The target is a 3-keto-disaccharide hydrolase domain-containing protein from Cytophagia.

Target sequence: MRILVLIMAALVANTSFAQKNKWVKLFDGKSLEHWYSWNVNDGNSTAGWSVVNGELTTDGKGGDLVTKKEYENFELEFEFKVSPKGNSGVIYKVQDKQKEKEQPYIYGPEYQIIDDVNYPSTPKDVHKTGGNYDVYAPSDLSAVKPAGEWNKGKIKILNNKVEHWLNGKKVIEYEYASPKWVEDIAKSKFKSWPYATPHAKGKISLQGHGDTVWFKNIRIKEL

Starting minibinder: SLLDEAYEEFLKIFKKYADNPKIRDILYEILDIFRKLLAKQEAAEMGIPEDNKSEVKKSKDDR

Folding the sequences together gives this model.
Amino acid sequence: MRILVLIMAALVANTSFAQKNKWVKLFDGKSLEHWYSWNVNDGNSTAGWSVVNGELTTDGKGGDLVTKKEYENFELEFEFKVSPKGNSGVIYKVQDKQKEKEQPYIYGPEYQIIDDVNYPSTPKDVHKTGGNYDVYAPSDLSAVKPAGEWNKGKIKILNNKVEHWLNGKKVIEYEYASPKWVEDIAKSKFKSWPYATPHAKGKISLQGHGDTVWFKNIRIKEL
Amino acid sequence: SLLDEAYEEFLKIFKKYADNPKIRDILYEILDIFRKLLAKQEAAEMGIPEDNKSEVKKSKDDR
């Protein structure tokens, strides 16, 4: 009995260690097994999103596609292409909805994806690609490639230190849930949103915003 | 408002104690209470349900 319990504990411990510091494909060009459609919210349907020639895509009309798993410390790498005049994003720290109509963007910070040049009502810097939407502008506005072209994005979170990367350049760095962050949120439209309450972990959402967007090579490494 | 004043005083408490991991989760819970109360105050001042306000402004202005 005691030897079996020790063997089982060792197997569980080894499995947990093997998951950290290893890249996991969240999208491998074929399967959506790690994701579900937020608006259907049955934990399984991927309605509104499809795989075409190894690329994950949506016309943006079916809402967000969200990870089944929550993540705390991680590096997320993804490639994205937005349609001309299009808008999308990658939202992290997403919590489960409390009301049926709630959308992921009310719950957590967003790595913005947008046509920086031709989106209607030319975007402010705090609304541009790679930024932390409406809170922090990307520090290098020239890092983005045009709409219709592939960009490489990265989000890294380690002990609340957050980075956004765009095409090999770090364009965002902040400390989530720090006093400075709380003050910045208190001055924003988010102060009364669920977003304003920090959480240690959350889901990751690919935003459907009524425009066509493509993703590929999505992988995550838990740290 | 008294709520706005209480919120500003709480932010000072948050800043003072945020590095203490034993009470950090409690600070987050109190922050959540304030953001909910602020949401109700905003809805009342605008005369609209919280969901409708957020939906209209966020969808049109963000994206």

Every structure and outcome here is a computed prediction, with no affinity measured.

## Mutant 1: A18L+D51R

Problem: In the binder's loops, Ala18 rests against target Pro179, and Asp51 grazes target Lys99. What does A18L+D51R do to the starting design?

Solution: The modelled interface deteriorates sharply, so the start remains the working design. Leu18 contacts target Ser178 and Pro179, while Arg51 still only grazes Lys99. Binder Lys15 gains target Glu183, but binder Phe14 loses Pro179. The bulkier leucine may disturb helix 1's fit, though neither mutation is tested alone.

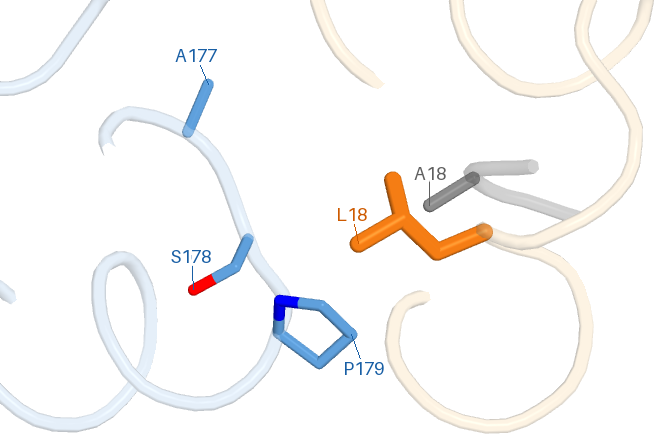
A18L beside target Ala177, Ser178 and Pro179, with the old side chain gray, the new one orange and target residues blue. Dashes in these pictures mark polar contacts in a single prediction; the text goes by what most predictions agree on, which may be fewer bonds.

## Mutant 2: K57W

Problem: Lys57, in binder helix 3, makes no consistent contact with the target. How does K57W fare?

Solution: The modelled interface improves, and K57W joins the working design. Trp57 lies against target Ile106, Trp193 and Pro194 and hydrogen bonds to the backbone of target Ser192, as binder Arg35 now does too. The broad indole ring probably covers a hydrophobic patch that lysine leaves unused.

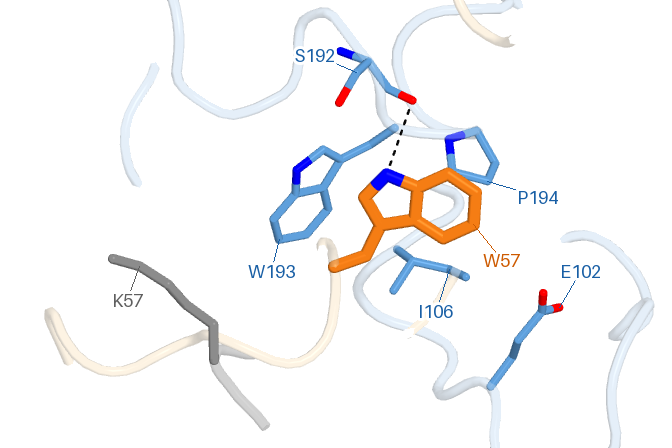
K57W near target Ile106, Ser192, Trp193 and Pro194, with the old binder laid onto the new pose.

## Mutant 3: L31V

Problem: Leu31, in binder helix 2, sits against target Val182. What follows from shortening it with L31V?

Solution: The modelled interface is about as good as before, and Leu31 stays. Val31 only skims target Val182 and Ala196, and binder Arg35 loses its bond to the target's Ser192 backbone. New contacts may compensate: binder Asp4 and Leu38 reach target Lys191, and binder Lys15 meets target Pro179.

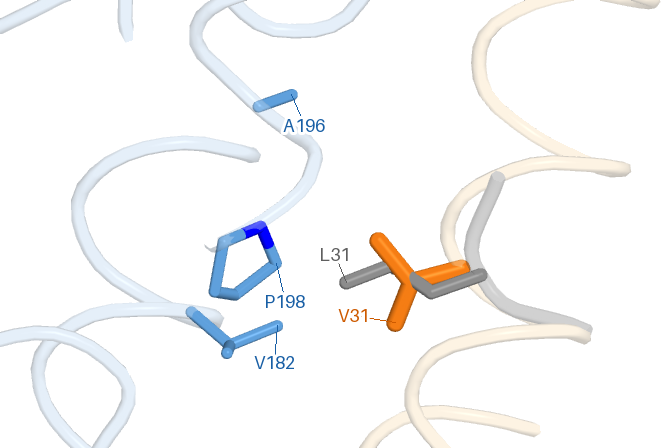
L31V with target Val182, Ala196 and Pro198.

## Mutant 4: Y28A+R35M

Problem: In binder helix 2, Tyr28 contacts target Ala177 and Pro198, while Arg35 lies along target Ser192, Trp193, Pro194 and Ala196. They hydrogen bond to the backbones of Ala177 and Ser192, respectively. What happens with Y28A+R35M?

Solution: This mutant is far less likely to bind, by the model, and is set aside. It cannot be placed reliably on the target, so its contacts are unknown. Losing bulk at position 28 along with both side chains' hydrogen bonds may leave helix 2 too little support, but each mutation's share is unclear.

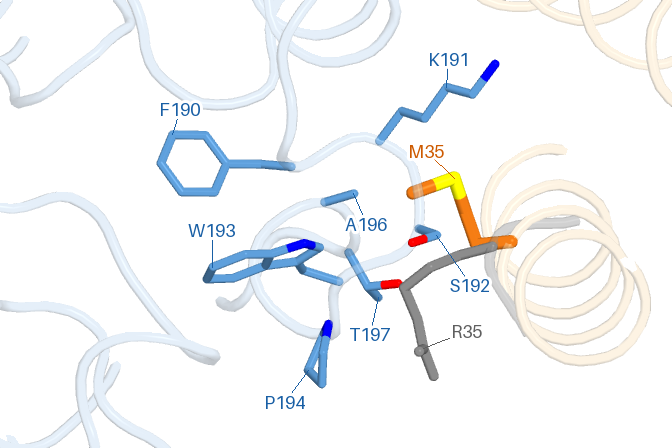
R35M near target Ser192, Trp193, Pro194 and Ala196, with the mutant laid onto the earlier design's pose.

## Mutant 5: Y28I

Problem: Binder Tyr28 touches target Ala177 and Pro198 and bonds to the Ala177 backbone. What is the effect of Y28I, which swaps the ring for a branched hydrocarbon?

Solution: Binding becomes more likely, by the model, and Y28I is carried forward. Ile28 keeps only the Pro198 contact, while binder Tyr7 and Leu38 gain target Lys191 and binder Lys15 gains target Pro179. The tyrosine's hydrogen bond appears dispensable, and a compact hydrophobic residue may let the helices settle more favorably.

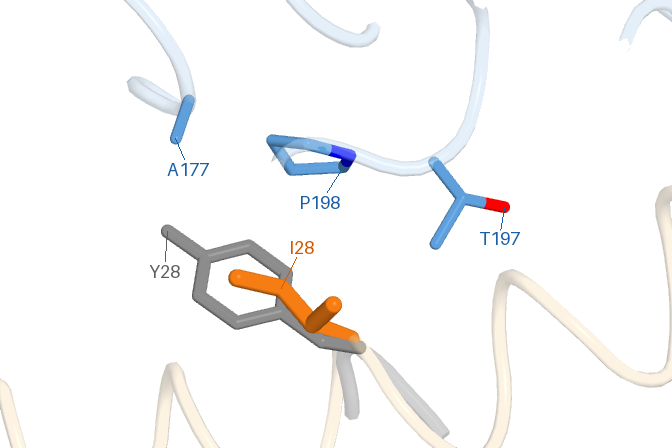
Y28I with target Ala177, Thr197 and Pro198.

## Mutant 6: A18G+K53I

Problem: Binder loop residue Ala18 now only brushes target Pro179, and Lys53 in binder helix 3 has no stable partner on the target. What does A18G+K53I change?

Solution: The modelled interface improves, so both mutations enter the working design. Neither new residue gains a contact. Instead, binder Leu11 meets target Ala186, and binder Asp19 replaces Lys15 against target Pro179. Glycine may let the loop bend more comfortably, but the contacts do not establish which mutation helps.

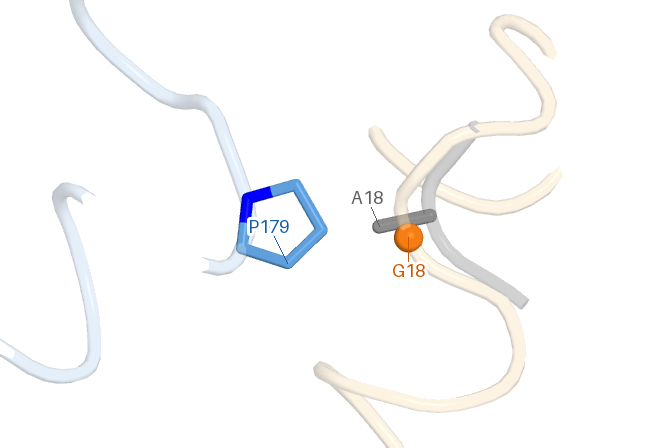
A18G beside target Pro179.

## Mutant 7: R63Q

Problem: The binder's terminal Arg63 forms a salt bridge with target Glu110, hydrogen bonds to target Gln112 and Gln207, and touches target Asn87, Tyr133 and His209. How does R63Q compare?

Solution: The model sees little difference, and the working design keeps Arg63. Gln63 merely grazes target Ser121, and binder Asp62 loses its salt bridge to target Lys189. The tail may be mobile enough that its contacts contribute less than their appearance suggests.

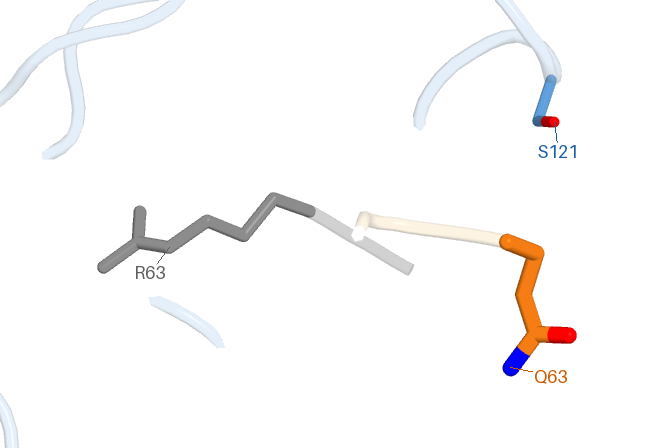
R63Q near target Ser121, with the old binder laid onto the new pose.

## Mutant 8: R35V

Problem: From helix 2, binder Arg35 spans target Ser192, Trp193, Pro194 and Ala196, hydrogen bonding to the Ser192 backbone and to target Thr197. What does R35V do?

Solution: Binding is about equally likely, by the model, so Arg35 remains. Val35 touches Ser192 and Ala196 without the hydrogen bonds. Binder Arg24 gains target Ser178, while binder Trp57 loses some contact with Ser192. Arginine's reach seems unnecessary here, perhaps because Trp57 also covers Trp193 and Pro194.

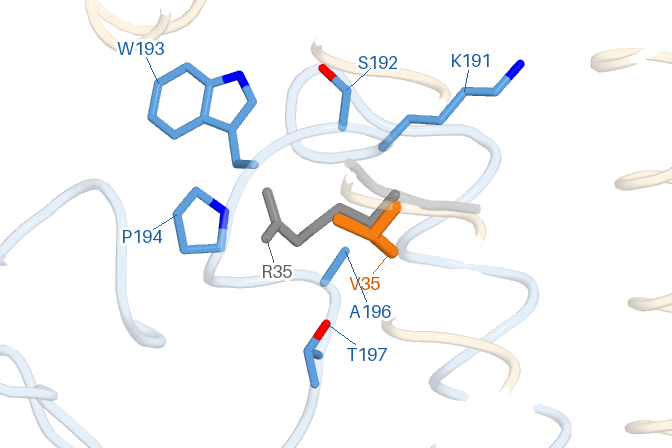
R35V among target Ser192, Trp193, Pro194, Ala196 and Thr197.

## Mutant 9: R35N

Problem: Binder Arg35 offers a long, charged side chain to the target stretch from Ser192 to Thr197. What if R35N makes it short, polar and neutral?

Solution: The modelled interface holds roughly level, and the mutation is not adopted. Asn35 touches target Ser192 and hydrogen bonds to target Thr197 and the Ala196 backbone. Binder Tyr7 loses target Ala186, and binder Glu42 and Trp57 give up bonds to Ser192. The local polar contacts may offset those losses.

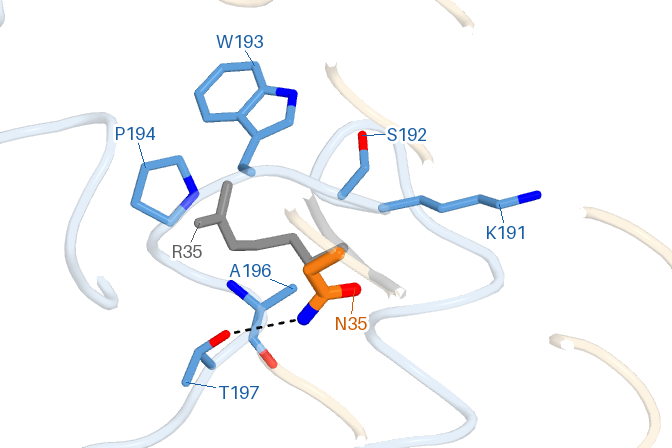
R35N with target Ser192, Ala196, Thr197 and their neighbors.

## Mutant 10: E50K

Problem: Glu50, in a binder loop, makes glancing contact with target Lys99. Does reversing its charge with E50K matter?

Solution: The modelled interface is essentially unchanged, and Glu50 stays. Lys50 finds no lasting target contact. The opposite charges of Glu50 and Lys99 probably meet too loosely to contribute much.

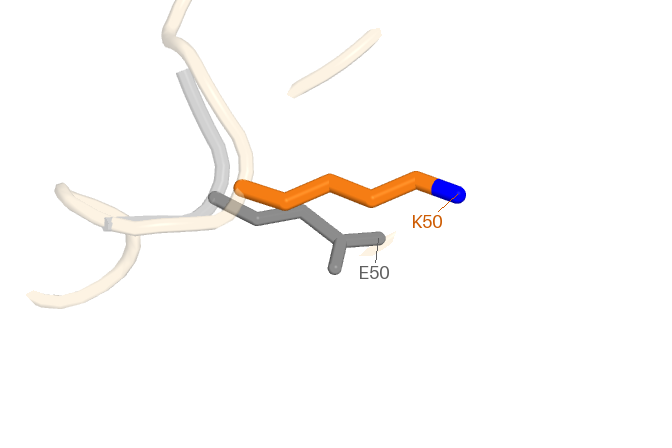
E50K, with no target residue close enough to draw.

## Mutant 11: R35Y+W57V

Problem: Binder Arg35 and Trp57 both contact target Trp193 and Pro194 and hydrogen bond to target Ser192. Arg35 also reaches target Ala196 and Thr197, and Trp57 target Ile106. What comes of R35Y+W57V?

Solution: The modelled interface deteriorates, and the pair is dropped. Tyr35 lies against Ser192, Trp193 and Pro194, Val57 keeps only Ile106 and Trp193, and binder Leu38 gains Ser192. Neither new residue hydrogen bonds to the target. Since position 35 tolerates valine and asparagine, losing tryptophan is the likelier cause, though tyrosine is not tested alone.

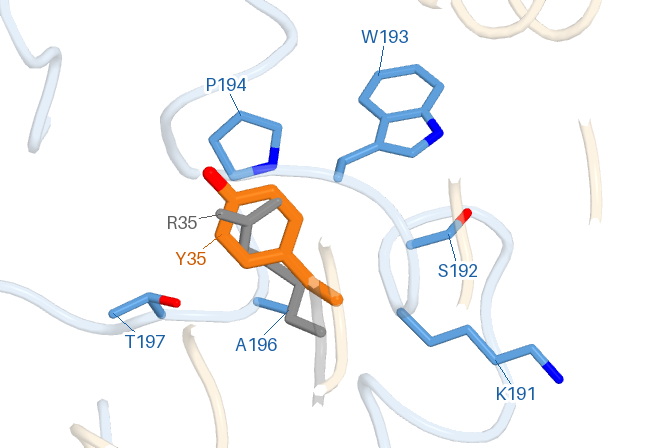
R35Y beside target Ser192, Trp193 and Pro194.

## Mutant 12: E50Y

Problem: Binder loop residue Glu50 sits just within reach of target Lys99. How does an aromatic replacement, E50Y, perform?

Solution: By the model, the mutant is about as likely to bind, and it is not kept. Tyr50 has no consistent target partner. Binder Asp51 forms a salt bridge with Lys99, and binder Ser54 bonds to target Glu102. Meanwhile, binder Trp57 loses its bonds to target Ser192, and binder Arg63 its bridge to target Glu110. These indirect shifts may cancel out.

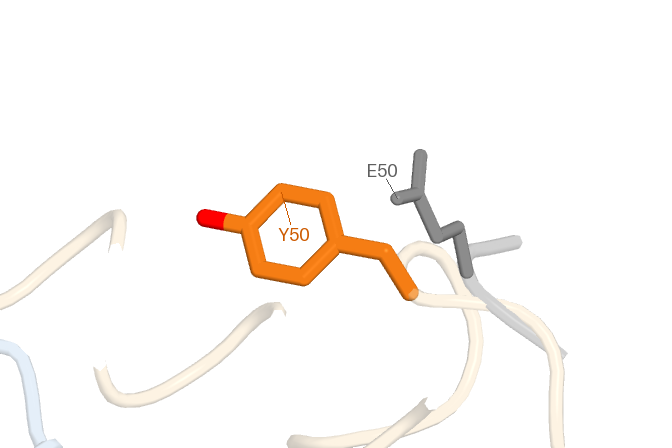
E50Y, with no target residue near enough to show.

## Mutant 13: R24N

Problem: Arg24, in binder helix 2, forms a salt bridge with target Glu175, rests on target Ala177 and bonds to its backbone. What is the result of R24N?

Solution: Little changes in the modelled interface's quality, and Arg24 is retained. Asn24 preserves only the hydrogen bond to the Ala177 backbone. The salt bridge seems to add little, as is common when water competes for charged groups.

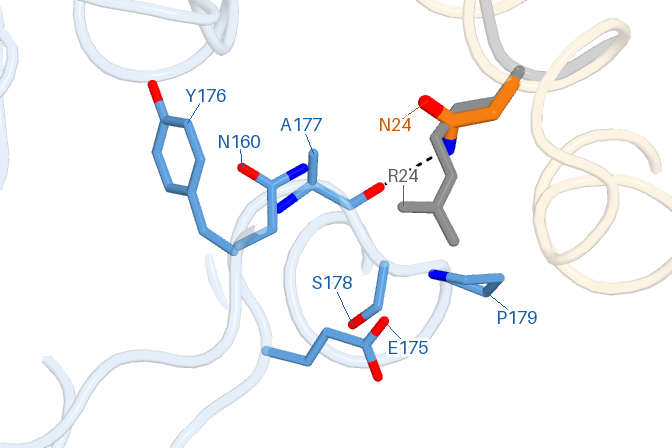
R24N near target Glu175, Tyr176, Ala177 and Ser178.

## Mutant 14: D32E+E42D

Problem: Along binder helix 2, Asp32 touches and hydrogen bonds to target Thr197, and Glu42 bonds to target Ser192. What happens when D32E+E42D lengthens one acid and shortens the other?

Solution: The modelled interface stays comparable, leaving the working design as it is. Both acids keep their partners. Binder Ser54 gains target Glu102, while binder Arg35 loses its bond to Thr197 and Trp57 a bond to Ser192. These sites apparently accommodate a small change in reach.

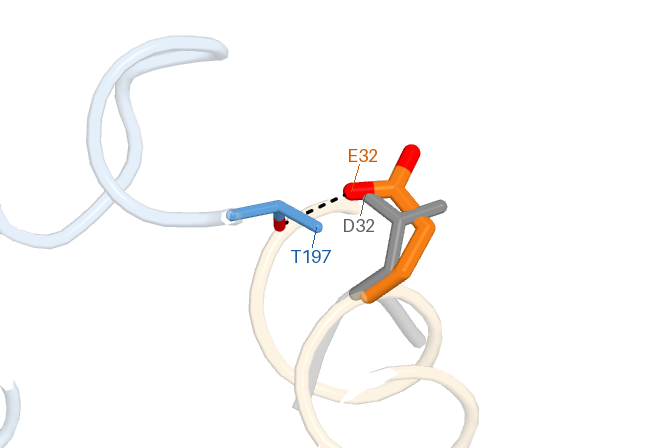
D32E beside target Thr197.

## Mutant 15: D62E

Problem: In the binder's tail, Asp62 forms a salt bridge with target Lys189 and hydrogen bonds to target Tyr133, while its backbone bonds to target His127. What does D62E do?

Solution: The predicted likelihood of binding hardly moves, and Asp62 stays. Glu62 retains only a faint contact with Lys189. As with R63Q, this suggests that the tail's polar network contributes little.

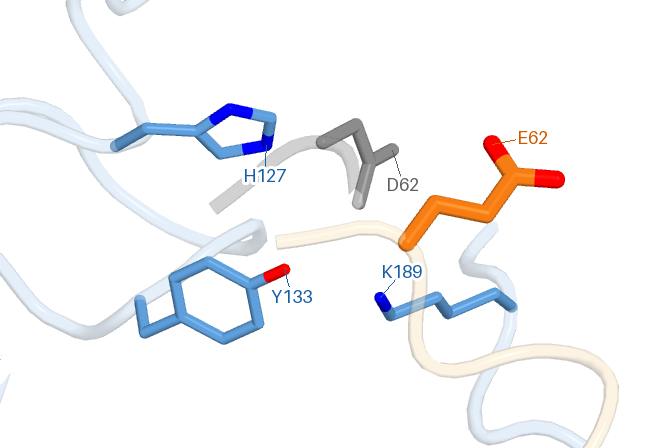
D62E with target His127, Tyr133 and Lys189.

## What the predictions favor

The best design carries A18G+Y28I+K53I+K57W. It is far more likely to bind than the start, by the model, and its interface is confidently predicted.

Final sequence: SLLDEAYEEFLKIFKKYGDNPKIRDILIEILDIFRKLLAKQEAAEMGIPEDNISEVWKSKDDR

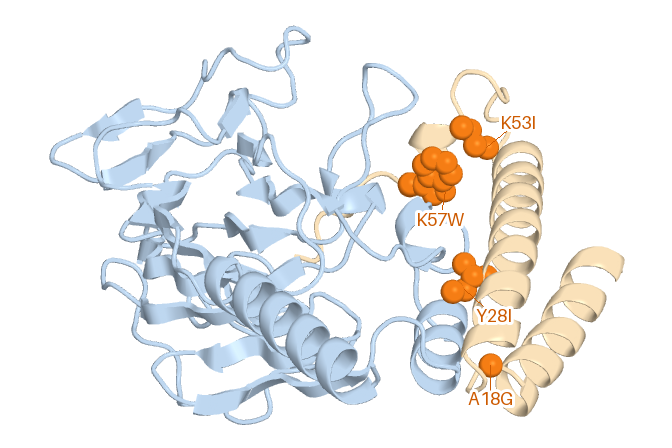
The final complex, with the target pale blue, the binder pale orange and side chains that differ from the start as orange spheres.

The predictions favor well-fitted hydrophobic contacts: tryptophan at binder position 57 against target Ile106, Trp193 and Pro194, and a compact isoleucine at 28 against target Pro198. Binder Tyr7, Leu11, Phe14 and Leu31 cover the target's Pro179, Val182 and Ala186, though only Leu31 is varied. Glycine at 18 and isoleucine at 53 are favored as a pair.

Polar positions look more forgiving. Binder position 35 accepts arginine, valine or asparagine, 24 accepts asparagine, and the acids at 32 and 42 can trade lengths. The changes tried at 50, 62 and 63 make little difference.

The predictions disfavor three combinations: leucine at 18 with arginine at 51, alanine at 28 with methionine at 35, and valine at 57 with tyrosine at 35. The likely lesson is to keep position 18 small while preserving hydrophobic bulk at 28 and a large aromatic side chain at 57.